Scientist: A phenylalanine and two nearby prolines mark this loop site on the capsular polysaccharide assembling protein CapF C-terminal domain-containing protein, from Bacteria candidate phyla.

The target sequence, possibly a single domain, is MDGLTFGVVEKPVYVRRDDRGVFEELINTGRWESVIAGRMAEGAVMGHHYHHHTIVFFFLLEGRSRIITVDVDTKARHEYEIRAGQGFVFRPSEARAIIHREDVRFLMLKSHRFDPQAPDLIDYQVS

The starting nanobody is EVQLVESGGGVVQPGGSLRLSCVASRITVSRTIMAWYRQTPGNQRDWLATILSSGIIYYADSVKGRFTVSRDNAKNTVYLQMNSLRPEDTALYYCRDNAHSYWGQGTLVTVSS

A model of the two together, with the target as the first chain:
Amino acid sequence: MDGLTFGVVEKPVYVRRDDRGVFEELINTGRWESVIAGRMAEGAVMGHHYHHHTIVFFFLLEGRSRIITVDVDTKARHEYEIRAGQGFVFRPSEARAIIHREDVRFLMLKSHRFDPQAPDLIDYQVS
Amino acid sequence: EVQLVESGGGVVQPGGSLRLSCVASRITVSRTIMAWYRQTPGNQRDWLATILSSGIIYYADSVKGRFTVSRDNAKNTVYLQMNSLRPEDTALYYCRDNAHSYWGQGTLVTVSS
């Protein structure tokens, strides 16, 4: 796990500011095989699944989102609010819904690349 | 219990087309990862395509551009449209949900010269 901490990422690991702009290191732990960037409209919902093995880091570049998790093993349910500059590291067992409260821009990193012959995605409706 | 029933197979000439159907019960295809496979006697089952619950579709290189997956959520059915069929496409075709560990009987496609 290389020091990876699950749950809310409240701020970038490191921020440098100068006259040219801002450089932000969002995460420097974990092993990542897939990097996804995206945009979604206010009201869009992502997730409704969990994984057997894949760890997911979600990070908001712009906007706000509500995150609901249900751990499929324990059934523990939690809700979080995150905004631009924050993120979340999901355990594989955490089924989630990510509900966008505004138009968002985001990054998503996955510990395992998707294999369409043996998908590590299990549908789970989060309410 | 989950049931997946494949149909639409038949005999067709090279270059022809067929549309296979996979009717599901006890699962909802729009909420389930579904896939198509085929098998010839004495060989392993070959993966052909996967459709995610989101609607994103992946194809094996051997069928990309010739085969198309779609689904009709109201009929709880997944389709495999097969175009430009070749003799090597002769096989027993199966659909499968991501969690299903057993295979059904499939539907036979014969591409005869």

How do they meet?

Colleague: All structures and binding effects here are computed, not measured. Numbering each chain sequentially, the target's site comprises H52 and residues between F114 and Q125; other positions we discuss are the binder's.

In CDR1, I33 rests on P119 and L121. Framework W47 lies against P116 and Q117. In CDR2, L52 and Y58 meet F114, Y58 also covers P116, and T50 and S53 hydrogen-bond to the P116 backbone and D123 respectively. In CDR3, N98 bonds to the L121 backbone.

Scientist: Each step modifies the best design so far, the parent sequence. What does I33W+N98P do?

Colleague: The predicted effect is positive, so both substitutions are kept. W33 lies against target A118 and P119 and hydrogen-bonds to the backbone at P119 and L121. P98 gives up asparagine's bond and only grazes L121 and I122. Binder R31 reaches Q125, while S53 releases D123. Tryptophan's broad ring and polar NH plausibly suit this loop, though the credit cannot be divided.

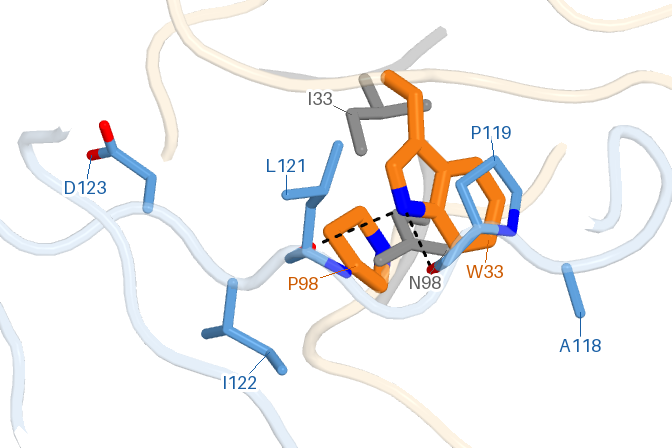
I33W+N98P near target P119, L121 and I122, with old side chains gray, new ones orange and target residues blue. In every panel, a dashed line is a polar contact in that particular model; the text counts only contacts that most of the models share.

Scientist: And W33V+L52N?

Colleague: Computed binding goes down sharply, and no reliable pose emerges. Valine lacks the ring that covered target P119, and asparagine puts a polar group where leucine met F114. Either could be responsible.

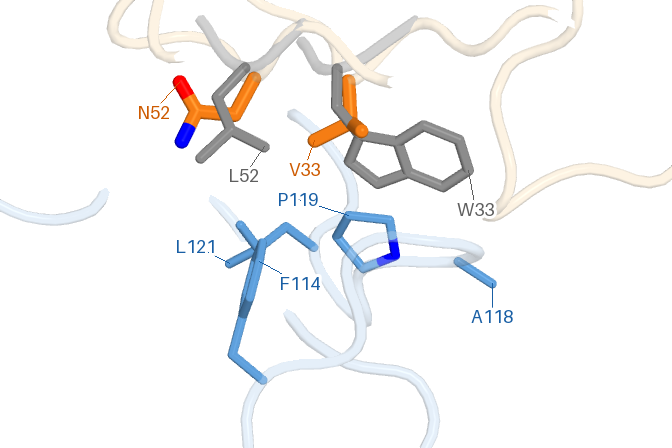
W33V+L52N overlaid on the parent's pose, near target F114 and P119.

Scientist: What about W33I+S101D?

Colleague: It is a poorer predicted binder. Isoleucine touches target P119 and L121 but loses tryptophan's backbone bonds and its A118 contact. Position 101, in CDR3, has no stable contact either way, so I suspect the missing ring, without excluding a charge effect.

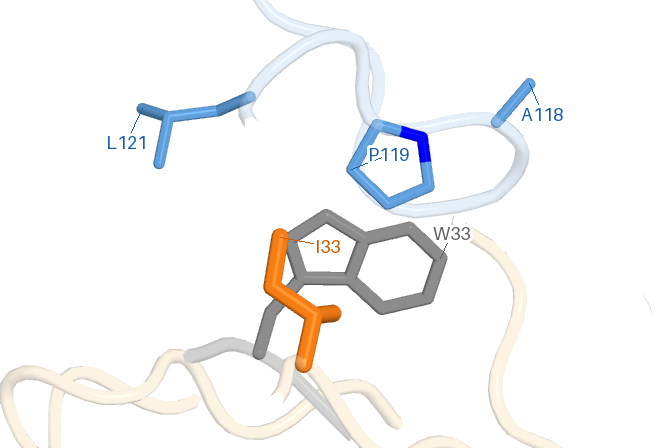
W33I beside target A118, P119 and L121.

Scientist: How does A99R fare?

Colleague: It is predicted to be advantageous and joins the parent sequence. Alanine had no lasting contact, whereas arginine reaches from CDR3 to target I122. Its long hydrocarbon stem probably supplies the extra packing.

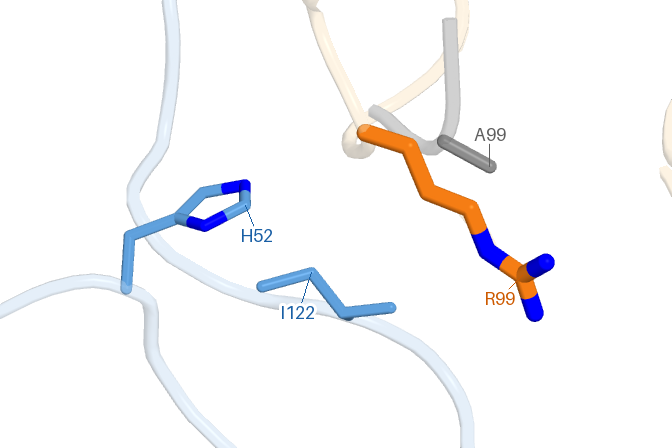
A99R near target H52 and I122.

Scientist: What happens with L52K+Y58M?

Colleague: The predicted effect is strongly negative, with no dependable placement. Both original CDR2 residues leaned on target F114, and Y58 also on P116. Adding a charge and removing an aromatic ring could each spoil that nonpolar patch.

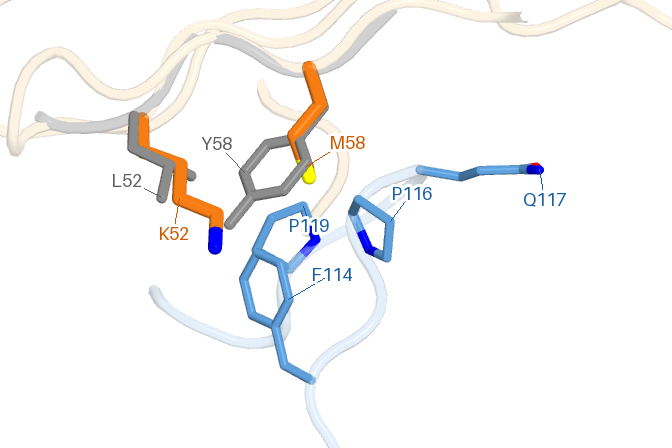
L52K+Y58M overlaid on the parent's pose, near target F114 and P116.

Scientist: And L52M+S101K?

Colleague: That pair is superior by the score, and both carry forward. M52 keeps leucine's contact with target F114 and adds P119, perhaps because a flexible, nonpolar chain can span the two. K101, like serine, finds no steady partner, but its contribution cannot be separated.

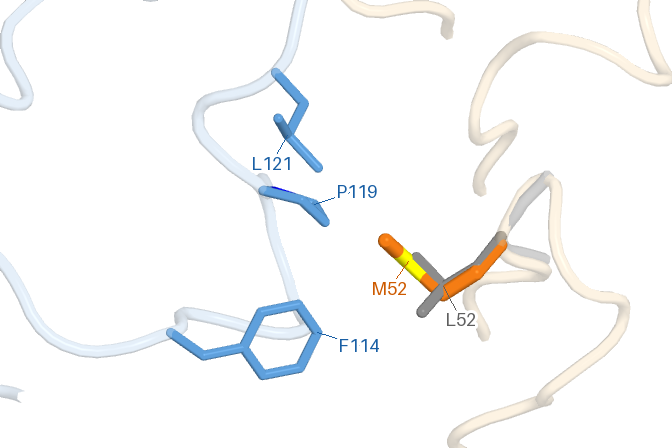
L52M among target F114, P119 and L121.

Scientist: What does W33S do?

Colleague: Computed binding falls steeply. Serine only brushes target P119, the backbone bonds disappear, and the nanobody shifts. S53 regains D123, but R31 loses the salt bridge it makes to D123 in the parent sequence, and P98 its backbone bond with target H52. This lone substitution suggests that tryptophan also positions the other contacts.

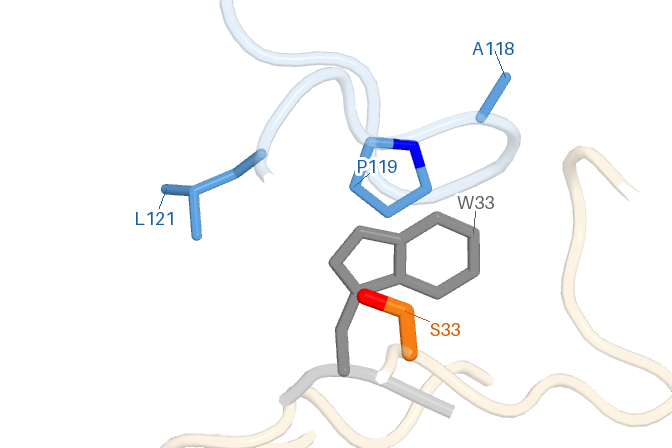
W33S beside target A118, P119 and L121.

Scientist: How about R31L+P98T?

Colleague: It is predicted to be severely damaging, and the pose becomes uncertain. Leucine cannot pair with the charge of target D123. Threonine replaces a rigid proline that, in the parent sequence, nestles against L121 and I122. Both losses may matter.

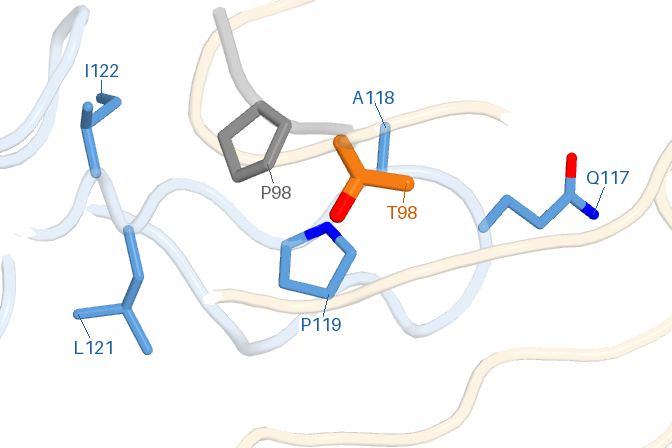
P98T overlaid on the parent's pose, near target L121 and I122.

Scientist: Asparagine can donate hydrogen bonds. What about W33N?

Colleague: It is far inferior by the score. N33 still touches target P119 and bonds to the L121 backbone, but loses the P119 bond and the A118 contact. The nanobody moves, again breaking R31's salt bridge. A donor apparently falls short without the large ring.

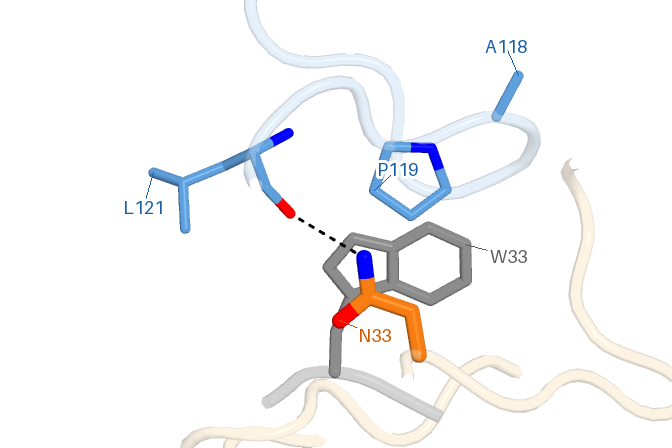
W33N beside target A118, P119 and L121.

Scientist: What comes of Y58V?

Colleague: A much poorer predicted binder. Tyrosine covered target F114 and P116, while valine meets only P116. The pose shifts, with W33 leaving A118 and touching F114, and R31 parting from D123 and Q125. Nonpolar character alone seems insufficient; tyrosine's reach probably matters.

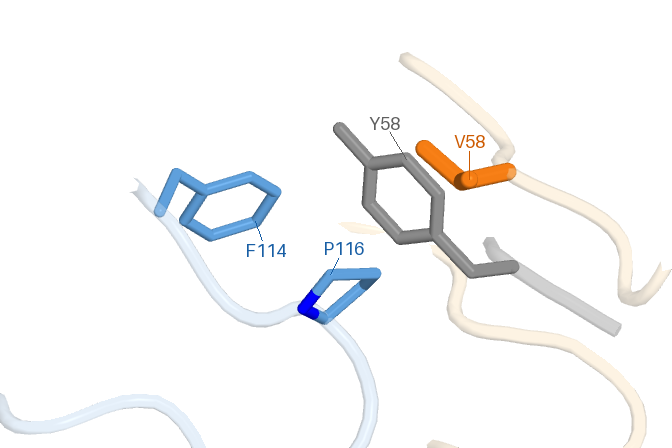
Y58V beside target F114 and P116.

Scientist: And W33I+P98I?

Colleague: Predicted binding drops heavily, leaving no trustworthy pose. Isoleucine cannot make tryptophan's side-chain hydrogen bonds, nor restrain the backbone as proline does beside target L121 and I122. The drop exceeds that of W33I+S101D, hinting at a role for P98, although the parent sequence has changed since.

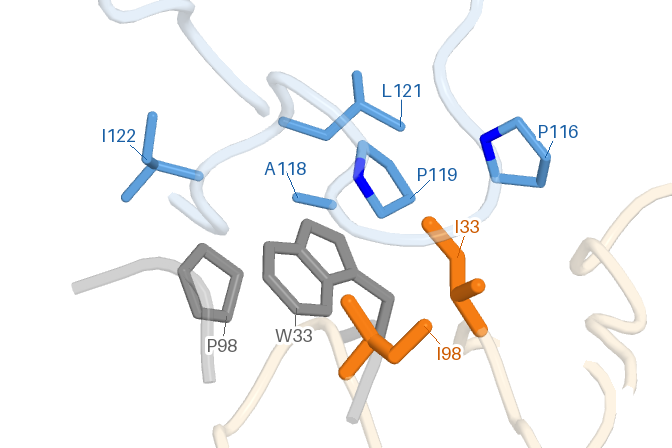
W33I+P98I overlaid near target P119, L121 and I122.

Scientist: What is the result of T50I+R99D?

Colleague: The effect is predicted to be very negative, and no convincing complex forms. Isoleucine lacks the hydroxyl with which T50 can bond to the target's P116 backbone. In the parent sequence, R99 lies on I122 and bonds to the D123 backbone; aspartate is shorter and might be repelled by D123.

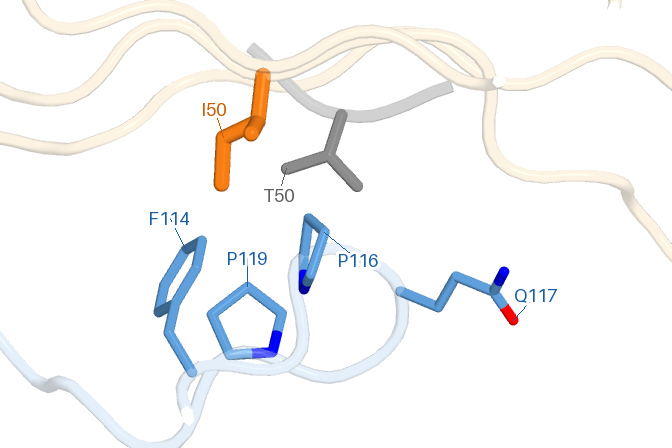
T50I near target F114, P116 and P119.

Scientist: What about W33I+P98N?

Colleague: Computed binding goes far down, with the pose unresolved. This restores both starting residues, giving up the ring on target P119 and the proline against L121 and I122. The later substitutions apparently cannot compensate.

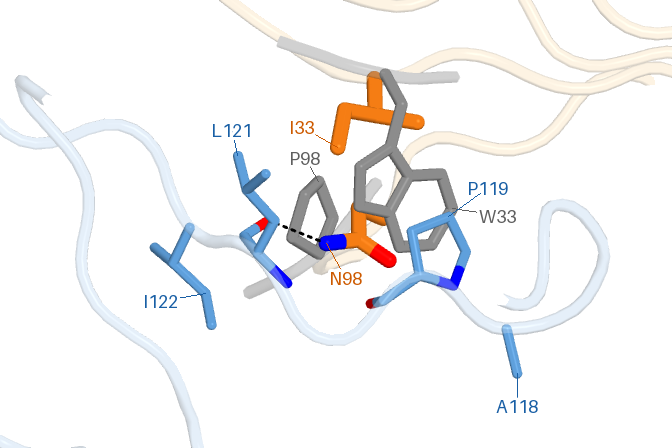
W33I+P98N near target P119, L121 and I122.

Scientist: And R31H+W33M?

Colleague: By the score it is greatly inferior. Histidine, shorter and mostly neutral, scarcely reaches target D123 and makes no salt bridge. Methionine keeps P119 but makes no backbone bonds. P98 also loses target H52 and I122, so the damage seems to spread, whichever substitution starts it.

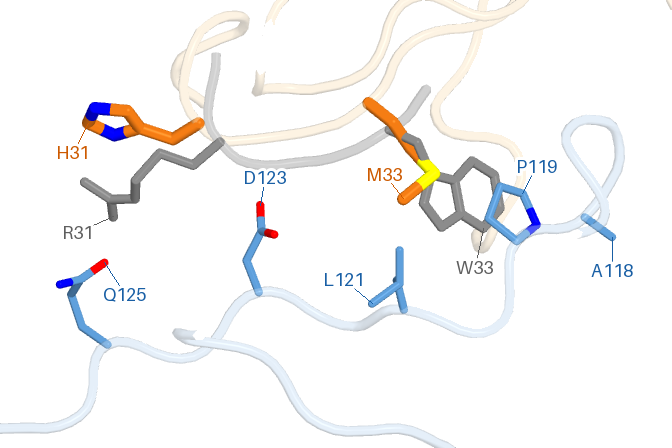
R31H+W33M near target P119, L121, D123 and Q125.

Scientist: How does R31Q+Y58R turn out?

Colleague: It is predicted to be highly damaging, and no pose is credible. Glutamine has no charge to offer target D123, while arginine brings one to the nonpolar F114 and P116. Their shares are unknown.

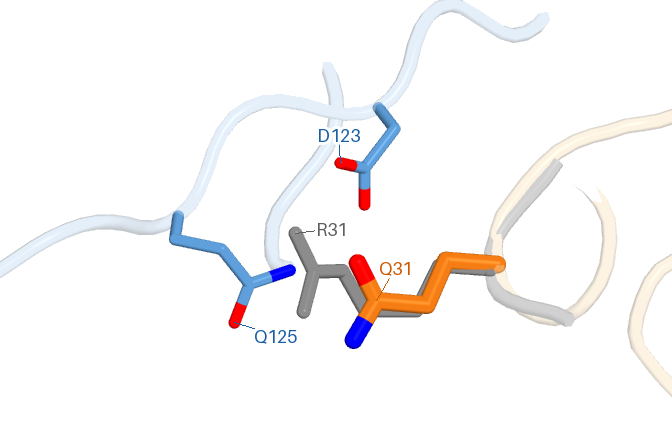
R31Q overlaid on the parent's pose, near target D123 and Q125.

Scientist: What does R99A do?

Colleague: Computed binding goes down a long way. Alanine loses both target I122 and the D123 backbone bond, and neighbouring P98 lets go of target H52 and I122. Arginine therefore seems to steady this part of CDR3.

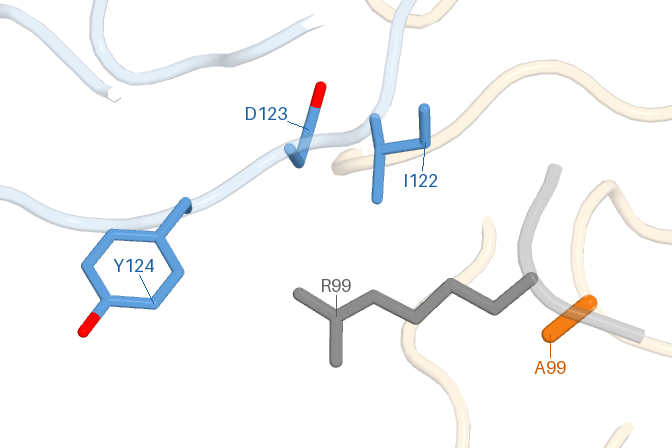
R99A near target I122, D123 and Y124.

Scientist: And Y58F+R99Y?

Colleague: It is a far poorer predicted binder, with no reliable placement. Phenylalanine keeps the ring that met target F114 and P116 but drops the hydroxyl. At 99, a stiff, neutral ring replaces the flexible arginine that reached I122 and D123. I suspect that change more, but neither is isolated.

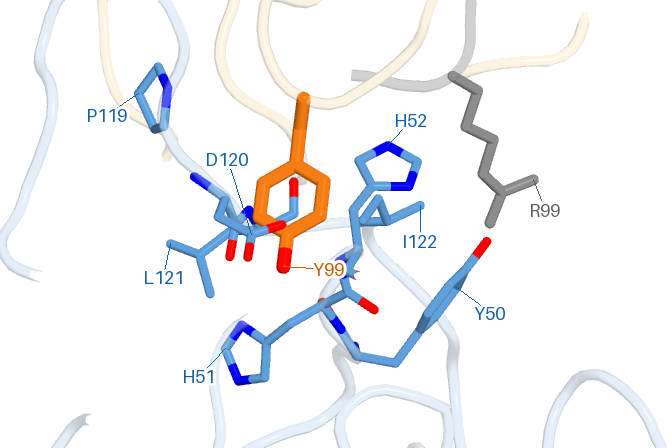
R99Y overlaid on the parent's pose, near target H52, L121 and I122.

Scientist: Which design comes out best overall?

Colleague: The one carrying I33W+L52M+N98P+A99R+S101K. It is a far better predicted binder than the start, though confidence in its interface is only moderate.

Its sequence is EVQLVESGGGVVQPGGSLRLSCVASRITVSRTWMAWYRQTPGNQRDWLATIMSSGIIYYADSVKGRFTVSRDNAKNTVYLQMNSLRPEDTALYYCRDPRHKYWGQGTLVTVSS

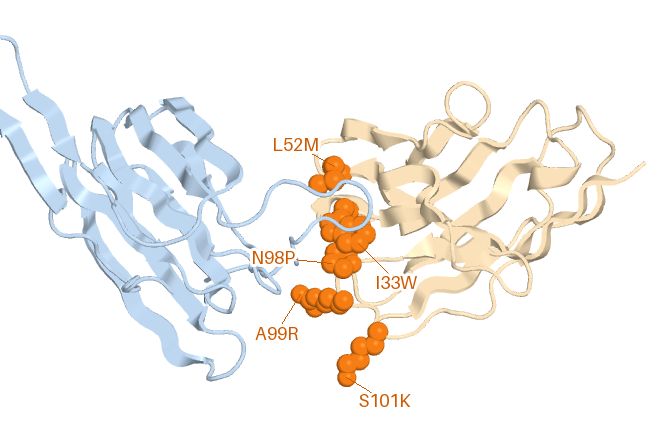
The final complex, with the target pale blue, the binder pale orange and side chains that differ from the start as orange spheres.

Scientist: So what does this target want from a binder?

Colleague: The predictions favor broad packing on its proline-containing loop, combined with hydrogen bonds to the backbone. Single substitutions give the clearest support for three binder residues: W33, a large ring with a donor, over A118, P119 and L121; Y58, an aromatic spanning F114 and P116; and R99, a long basic chain reaching I122 and the D123 backbone.

Paired substitutions suggest, less firmly, a positive R31 for D123, a nonpolar M52 between F114 and P119, a small hydroxyl-bearing T50 at P116, and a rigid P98 beside L121 and I122. Framework W47 and Y37, which bonds to the Q117 backbone, contribute contacts but are untested.

The predictions argue against smaller side chains at 33, 58 or 99 and, more tentatively, against charged or strongly polar replacements facing F114 or losing the positive charges near D123.